Target, a helix-turn-helix domain-containing protein from Solirubrobacterales: MATRSEQEQRRKTLRPHPARDQIVDAMRSYGRPISPTRLAEVTGGSIGSVAYHVRTLLKAGVVELAEEGRVRGAIEHFYALVPASAADLNDPLIGLQRLCGALTVPDAAGGYPQPIALDDPARAQLHKLLDTLRPKVQRIVRDTAKRAAATSARAAESAVET

Starting design, an 80-residue minibinder: MSEFEKQMEFLGDFAENFFKNNPDALESKDKDMQFLAFTAQLGLIYRELKKENKESKGLQSEEEKKELKEIWDEIIKALQ

In silico complex, binder last:
Amino acid sequence: MATRSEQEQRRKTLRPHPARDQIVDAMRSYGRPISPTRLAEVTGGSIGSVAYHVRTLLKAGVVELAEEGRVRGAIEHFYALVPASAADLNDPLIGLQRLCGALTVPDAAGGYPQPIALDDPARAQLHKLLDTLRPKVQRIVRDTAKRAAATSARAAESAVET
Amino acid sequence: MSEFEKQMEFLGDFAENFFKNNPDALESKDKDMQFLAFTAQLGLIYRELKKENKESKGLQSEEEKKELKEIWDEIIKALQ
Repeated sequence: MATRSEQEQRRKTLRPHPARDQIVDAMRSYGRPISPTRLAEVTGGSIGSVAYHVRTLLKAGVVELAEEGRVRGAIEHFYALVPASAADLNDPLIGLQRLCGALTVPDAAGGYPQPIALDDPARAQLHKLLDTLRPKVQRIVRDTAKRAAATSARAAESAVET
Repeated sequence: MSEFEKQMEFLGDFAENFFKNNPDALESKDKDMQFLAFTAQLGLIYRELKKENKESKGLQSEEEKKELKEIWDEIIKALQ
């Protein structure tokens, strides 16, 4: 669970960082999903530092959870670089397929989630769905903004009268 | 935390970086980008409605959270 402060810290840690660069290089060389424990062994770093950096890379979209498995009764997580590195993933359709796959595959399956393949008819259906749903979402956004503005105005009035 | 709530938290985290890098995505002419941005936007909306729940128990914000879940369920159904 990420707080706002943790999210801001995550963005700041996307700047160049030698330990994080080393982790990315090690993941590239390993060539398959790797656990933070094994990654710490390969890089010579502490498990805590590696786990932190892997979490940072995960939230930034540079790495992804590729596998989960039971090792002696404990769940172990294996991470991989996003297959088309962050620099190669410029296609919005690929991004959509990966995001939707990550959100819809049950984590109890124990395998690496696959992108949802979207052929042209499926994409057309989703685009039409967007047109149907957008007004509902826009109404919620509009009403929420009105409530936030009213709350701010009321707070300002109270401060003046106090 | 429900599966819906976990998904919305994930989308909110994703959306912060996504919109910083793609500030006009909701208005993109690429419809796949528009849908990606729309999906990410749901996470931000949920985050805002959650803040309102902490301050007041407005029936409107609870109804809107239910509407958001219905929207999400339609998206999930369309994908699977």

The site is a largely hydrophobic, helical surface of the target, running from Pro92 to Thr104 and from Arg123 to Arg147. Binder helix 2 lies along it, flanked by helices 1 and 3. All structures and binding effects here come from computation, not measurement.

Each mutant is compared with the template, the best design so far. Mutated residues belong to the binder, and the residues they contact belong to the target.

## Mutant 1

The mutations are p.Asp32Glu + p.Leu36Lys + p.Ile76Arg. In helix 2, Asp32 pairs with Arg123 and hydrogen-bonds to His127, while Leu36 rests against Gly95, Leu96 and Leu99. Ile76 grazes Thr104. Predicted affinity decreases sharply, and no reliable binding arrangement emerges. A charged lysine in a hydrophobic patch is a plausible cause, though the longer Glu32 may also fit poorly.

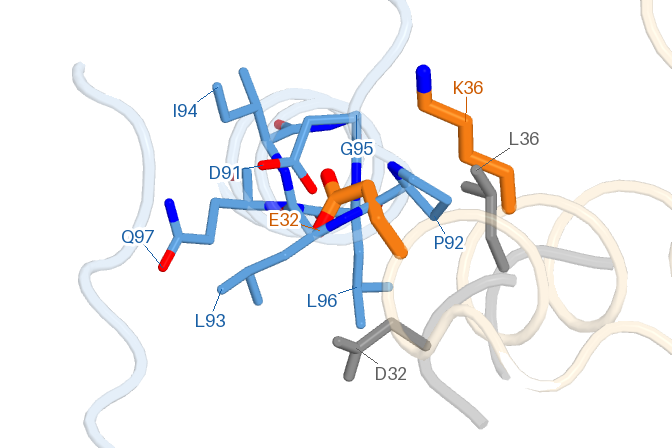
p.Asp32Glu + p.Leu36Lys overlaid on the template's pose near target Pro92, Leu93 and Leu96, with old side chains gray, new ones orange and target residues blue. Each close-up shows one of several predicted models, with close polar atoms joined by dashes; the text counts only contacts that most of the models share.

## Mutant 2

In p.Asn22Tyr + p.Leu36Met + p.Glu52Gln, loop residue Asn22 has no stable partner, Leu36 covers Gly95, Leu96 and Leu99, and Glu52 forms a salt bridge with Arg147. The combination is predicted to strengthen binding and becomes the template. Tyr22 reaches Leu89, flexible Met36 adds Pro92 to leucine's contacts, and Gln52 hydrogen-bonds to Arg147 and the Thr144 backbone. Broader hydrophobic coverage probably helps, but the three contributions cannot be separated.

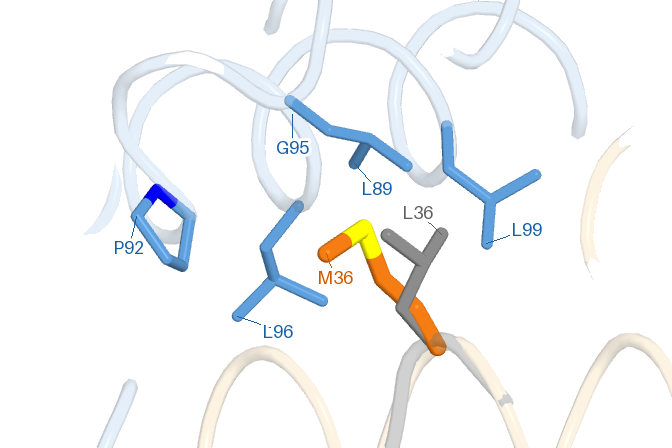
p.Leu36Met beside target Pro92, Gly95, Leu96 and Leu99.

## Mutant 3

Next comes p.Tyr22Asn + p.Gln34Leu + p.Trp72Tyr. Tyr22 touches Leu89, Gln34 hydrogen-bonds to Arg134, and Trp72 in helix 3 leans on Leu103. This is expected to be a much weaker binder. It docks differently: Asn22 is disengaged, Leu34 meets His127, and Tyr72 sits among Pro92, Leu96, Leu99 and Leu133. Tyrosine's new contacts probably reflect the relocation rather than a better fit.

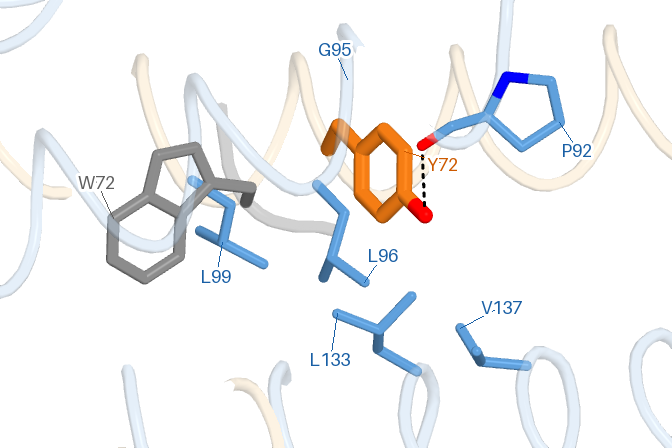
p.Trp72Tyr near target Pro92, Leu96, Leu99 and Leu133, with the template overlaid on the new pose.

## Mutant 4

This mutant carries p.Phe14Ser + p.Tyr22Met + p.Leu68Val. Phe14 in helix 1 contacts Ser85 and Leu99, Tyr22 contacts Leu89, and Leu68 brushes Ile140. By the model, it is far less likely to bind. The binder shifts, Val68 meets Pro92 and Ile140, and neither Ser14 nor Met22 holds a contact. Helix 1 also loses Leu103, suggesting that small, polar serine cannot anchor it as phenylalanine does.

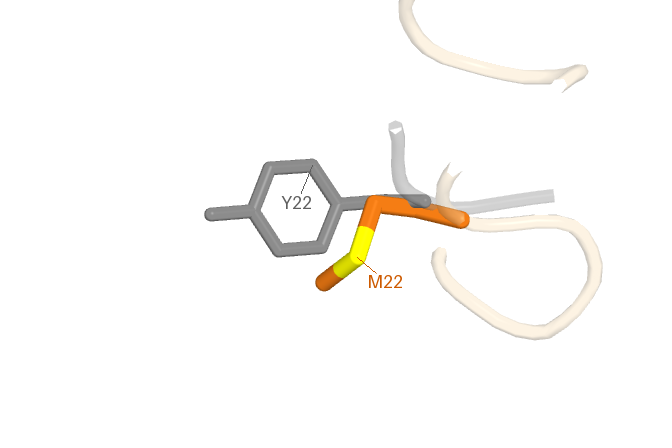
p.Tyr22Met, with the template overlaid on the new pose and no target residue near enough to draw.

## Mutant 5

With p.Asp32Leu + p.Gln52Trp + p.Leu68Arg, the affected contacts are Asp32's with Arg123 and His127, Gln52's with Thr144 and Arg147, and Leu68's marginal one with Ile140. The set is predicted to weaken binding greatly, leaving no credible complex. Leucine cannot pair with Arg123, and Arg68 brings charge toward a hydrophobic residue; either could contribute.

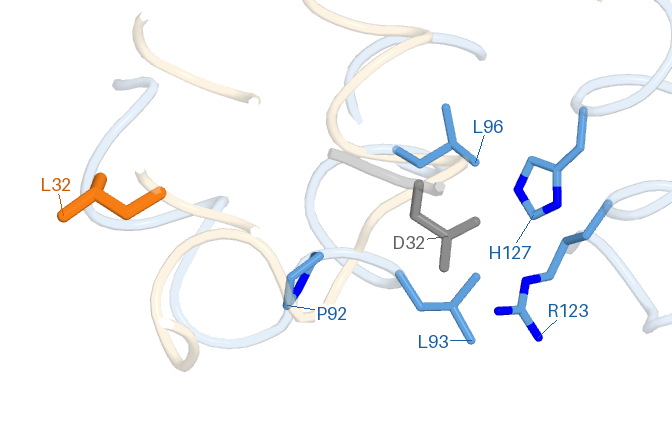
p.Asp32Leu overlaid on the template's pose near target Pro92, Arg123 and His127.

## Mutant 6

The mutations are p.Phe38Ala + p.Glu67Ser + p.Ile75Leu. Phe38 in helix 2 spans Leu130, Leu133, Arg134 and Val137. In helix 3, Glu67 skims Arg139 and Ile140, and Ile75 touches Leu133. Predicted affinity decreases. Ser67 contacts Ile140 and Leu75 keeps Leu133, but Ala38 only just reaches Leu130. Losing the ring with nothing to compensate may explain the decline.

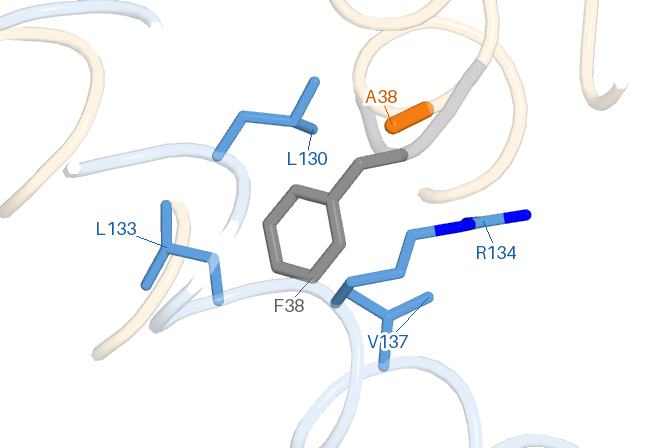
p.Phe38Ala facing target Leu130, Leu133, Arg134 and Val137.

## Mutant 7

In p.Met36Leu + p.Leu49Ala + p.Glu74Ala, Met36 starts out against Pro92, Gly95, Leu96 and Leu99, Leu49 against Thr144, and Glu74 paired with Lys136. A much weaker binder is expected. Leu36 gives up Pro92, Ala49 loses Thr144, and Ala74 cannot form the salt bridge. Since the starting design accommodates Leu36, the losses probably add up across the positions.

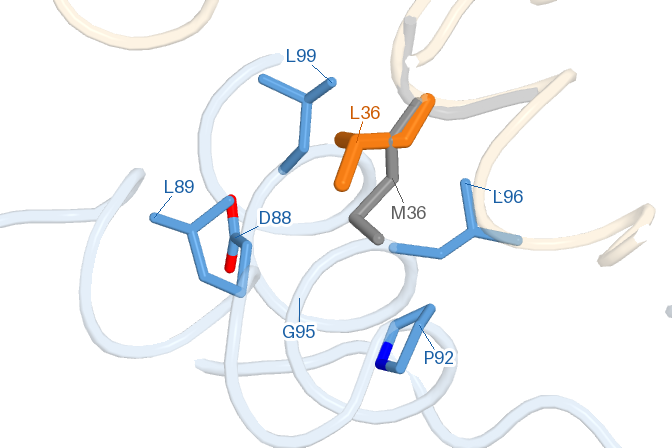
p.Met36Leu beside target Pro92, Gly95, Leu96 and Leu99.

## Mutant 8

Here the change is p.Asp32Arg + p.Glu74Asp + p.Leu79Ala. Asp32 and Glu74 form salt bridges with Arg123 and Lys136, respectively, and Leu79 nestles against Cys100 and Leu126. Predicted affinity decreases steeply, and the binder cannot be placed with confidence. Arg32 would put a positive charge beside Arg123, while Ala79 would uncover hydrophobic surface. Both are plausible penalties.

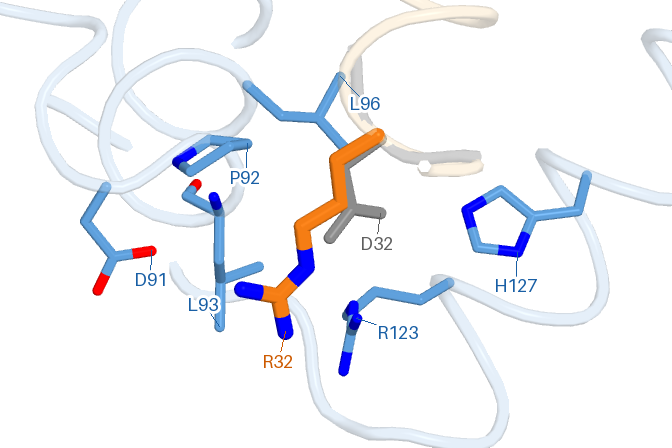
p.Asp32Arg overlaid on the template's pose near target Leu93, Arg123 and His127.

## Mutant 9

Of the residues replaced in p.Lys6Gln + p.Asn21Ile + p.Asp32Pro, only Asp32 consistently touches the target, at Pro92, Leu93, Leu96, Arg123 and His127. The model makes binding far less likely. Gln6 and Ile21 remain unengaged, Pro32 loses the salt bridge, and the binder slides, pulling helix 1 off Leu99 and Leu103. All four Asp32 replacements so far accompany large predicted losses, suggesting a need for a short acidic side chain, although none is tested alone.

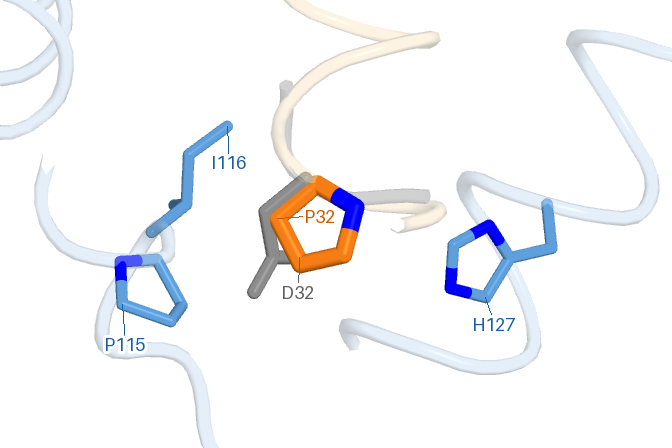
p.Asp32Pro near target Pro115, Ile116 and His127, with the template overlaid on the new pose.

## Mutant 10

This mutant carries p.Phe35Met + p.Thr39Ile + p.Glu64Asn. Phe35 lies against Leu96, Leu126 and Leu130, and Thr39 against Leu99. Glu64 touches Ile140 and pairs with Arg147, but sits near the like-charged Asp143. Predicted affinity increases, making this the template. Met35 keeps the three leucines and adds His127, Ile39 offers Leu99 a fully nonpolar surface, and Asn64 retains Ile140 while shedding both repulsion and salt bridge. Together these apparently outweigh the lost hydrogen bonds from binder Asp32 to His127 and binder Gln34 to Arg134.

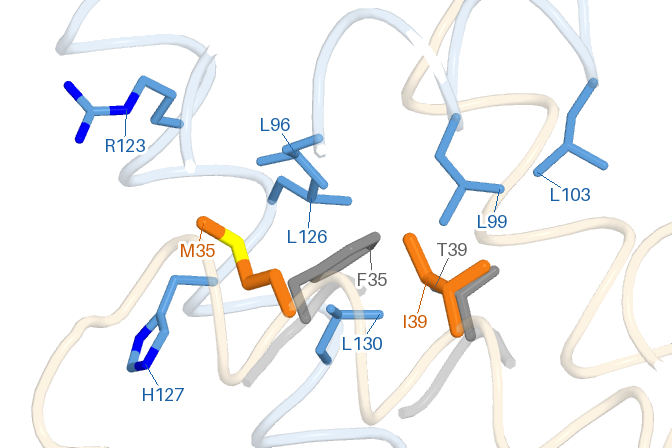
p.Phe35Met + p.Thr39Ile among target Leu96, Leu99, Leu126, His127 and Leu130.

## Mutant 11

In p.Asn17Tyr + p.Met35Tyr + p.Gln52Gly, Asn17 has no regular partner, Met35 contacts Leu96, Leu126, His127 and Leu130, and Gln52 engages Thr144 and Arg147. These mutations are predicted to weaken binding. Tyr17 reaches target Ala80 and Leu81, while Tyr35 hydrogen-bonds to Asp131 but leaves Leu96 and Leu126. Gly52 retains almost no contact. The new polar bonds probably do not repay the lost packing.

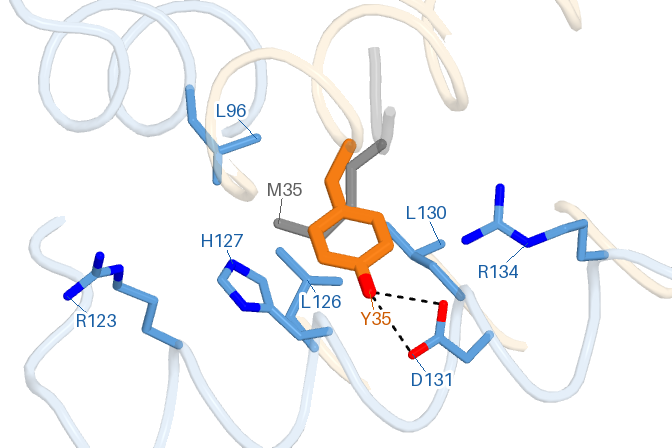
p.Met35Tyr among target Leu96, Leu126, Leu130 and Asp131.

## Mutant 12

The mutations are p.Phe10Tyr + p.Gln60Glu + p.Leu79Ile. Phe10 touches Ala102 and Leu103, loop residue Gln60 hydrogen-bonds to Arg147, and Leu79 contacts Cys100, Thr104, Ile116 and Leu126. Predicted affinity is essentially unchanged, so the template stays. Glu60 gains a salt bridge with Arg147, whereas Tyr10 loses Leu103 and Ile79 loses Ile116 and Leu126. The effects may cancel, or each may be small.

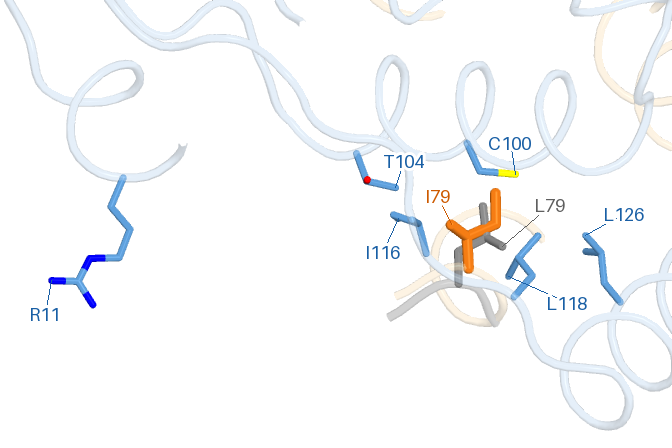
p.Leu79Ile near target Cys100, Thr104, Ile116 and Leu126.

## Mutant 13

Next is p.Phe38Thr + p.Gln52Glu + p.Lys77Glu. Phe38 covers Leu130, Leu133, Arg134 and Val137, Gln52 engages Thr144 and Arg147, and Lys77 has no lasting contact. The model finds this about as likely to bind as the template, which is retained. Thr38 hydrogen-bonds to Arg134, Glu52 pairs with Arg147, and Glu77 stays free. Binder Gln34 and Gln41 also gain hydrogen bonds to Arg134 and Gln138, respectively. Polar bonds may therefore replace the ring's packing, an option alanine's side chain lacks in mutant 6.

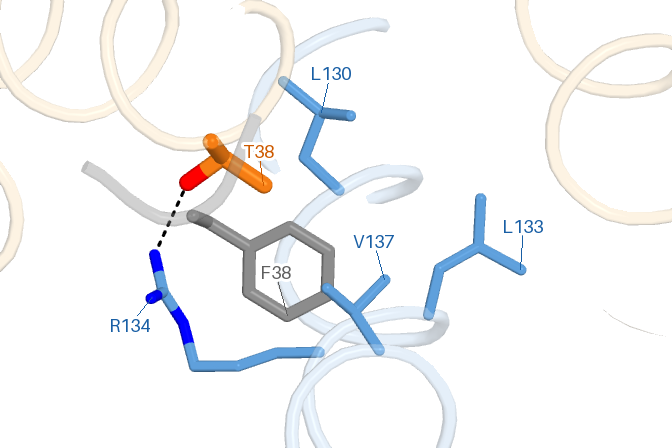
p.Phe38Thr facing target Leu130, Leu133, Arg134 and Val137.

## Mutant 14

In p.Leu11Val + p.Asn17Tyr + p.Gln80Arg, only Leu11 begins with a stable partner, Leu103. No appreciable change in binding is predicted, and the mutations are not kept. Val11 preserves that contact, Arg80 stays unengaged, and Tyr17 meets target Val62 and Val82. Its partners differ from those in mutant 11, hinting that this tyrosine has no defined pocket.

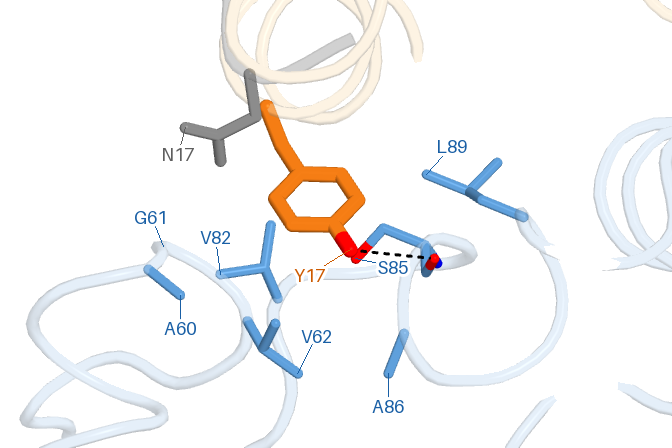
p.Asn17Tyr near target Val62, Val82, Ser85 and Leu89.

## Mutant 15

This mutant carries p.Phe14Gln + p.Gln52Asp + p.Glu67Trp. Phe14 contacts Ser85 and Leu99, Gln52 contacts Thr144 and Arg147, and Glu67 pairs with Arg139 beside Ile140. It is expected to be a far weaker binder. In the displaced pose, Asp52 pairs with Arg147, Trp67 lies over Lys136, Arg139 and Ile140 without a salt bridge, and Gln14 is detached. As in mutant 4, a polar residue at 14 accompanies a shift, suggesting that Phe14 holds the binder in place.

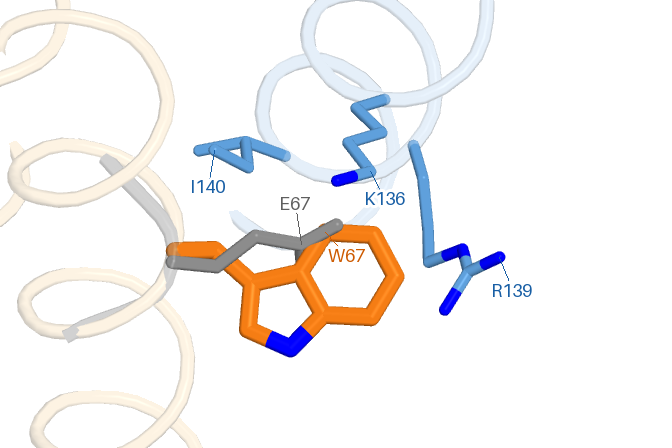
p.Glu67Trp near target Lys136, Arg139 and Ile140, with the template overlaid on the new pose.

## The resulting design

The best design is mutant 10, which combines p.Asn22Tyr + p.Phe35Met + p.Leu36Met + p.Thr39Ile + p.Glu52Gln + p.Glu64Asn. It is expected to be a much stronger binder than the starting design, with a confidently modelled interface.

Final sequence: MSEFEKQMEFLGDFAENFFKNYPDALESKDKDMQMMAFIAQLGLIYRELKKQNKESKGLQSEENKKELKEIWDEIIKALQ

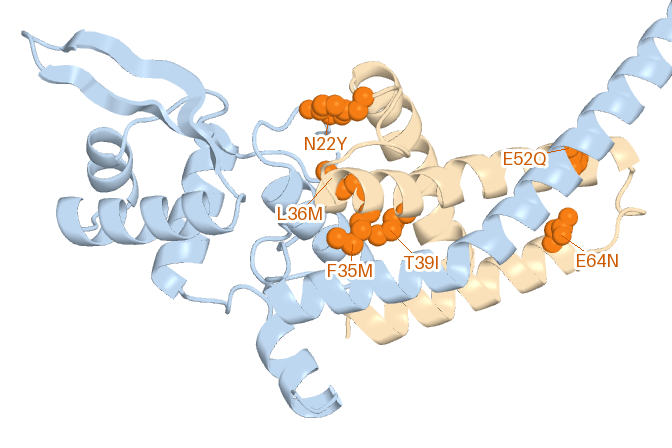
The final complex, with the target pale blue, the binder pale orange and side chains differing from the start as orange spheres.

## What the target wants

The predictions favor a nonpolar center on binder helix 2: Met35, Met36 and Ile39 over target Leu96, Leu99, Leu126 and Leu130. On the flanks, they favor keeping binder Phe14 against Leu99, Trp72 against Leu103, and a sizeable aliphatic residue at 79 near Cys100. Binder position 38 appears to suit either a ring or a hydrogen-bonding partner for Arg134.

Among polar contacts, the clearest preference is binder Asp32 opposite target Arg123. Near target Arg147, binder positions 52 and 60 accept glutamine or glutamate, and neutral Asn64 avoids repelling Asp143.

The predictions argue against replacing Asp32, putting a polar residue at 14 or lysine at 36, and trimming contacting side chains to alanine or glycine. Extra peripheral contacts, such as those of binder Tyr17, bring no evident predicted gain. Because mutations always come in threes, each preference for a single position remains an inference.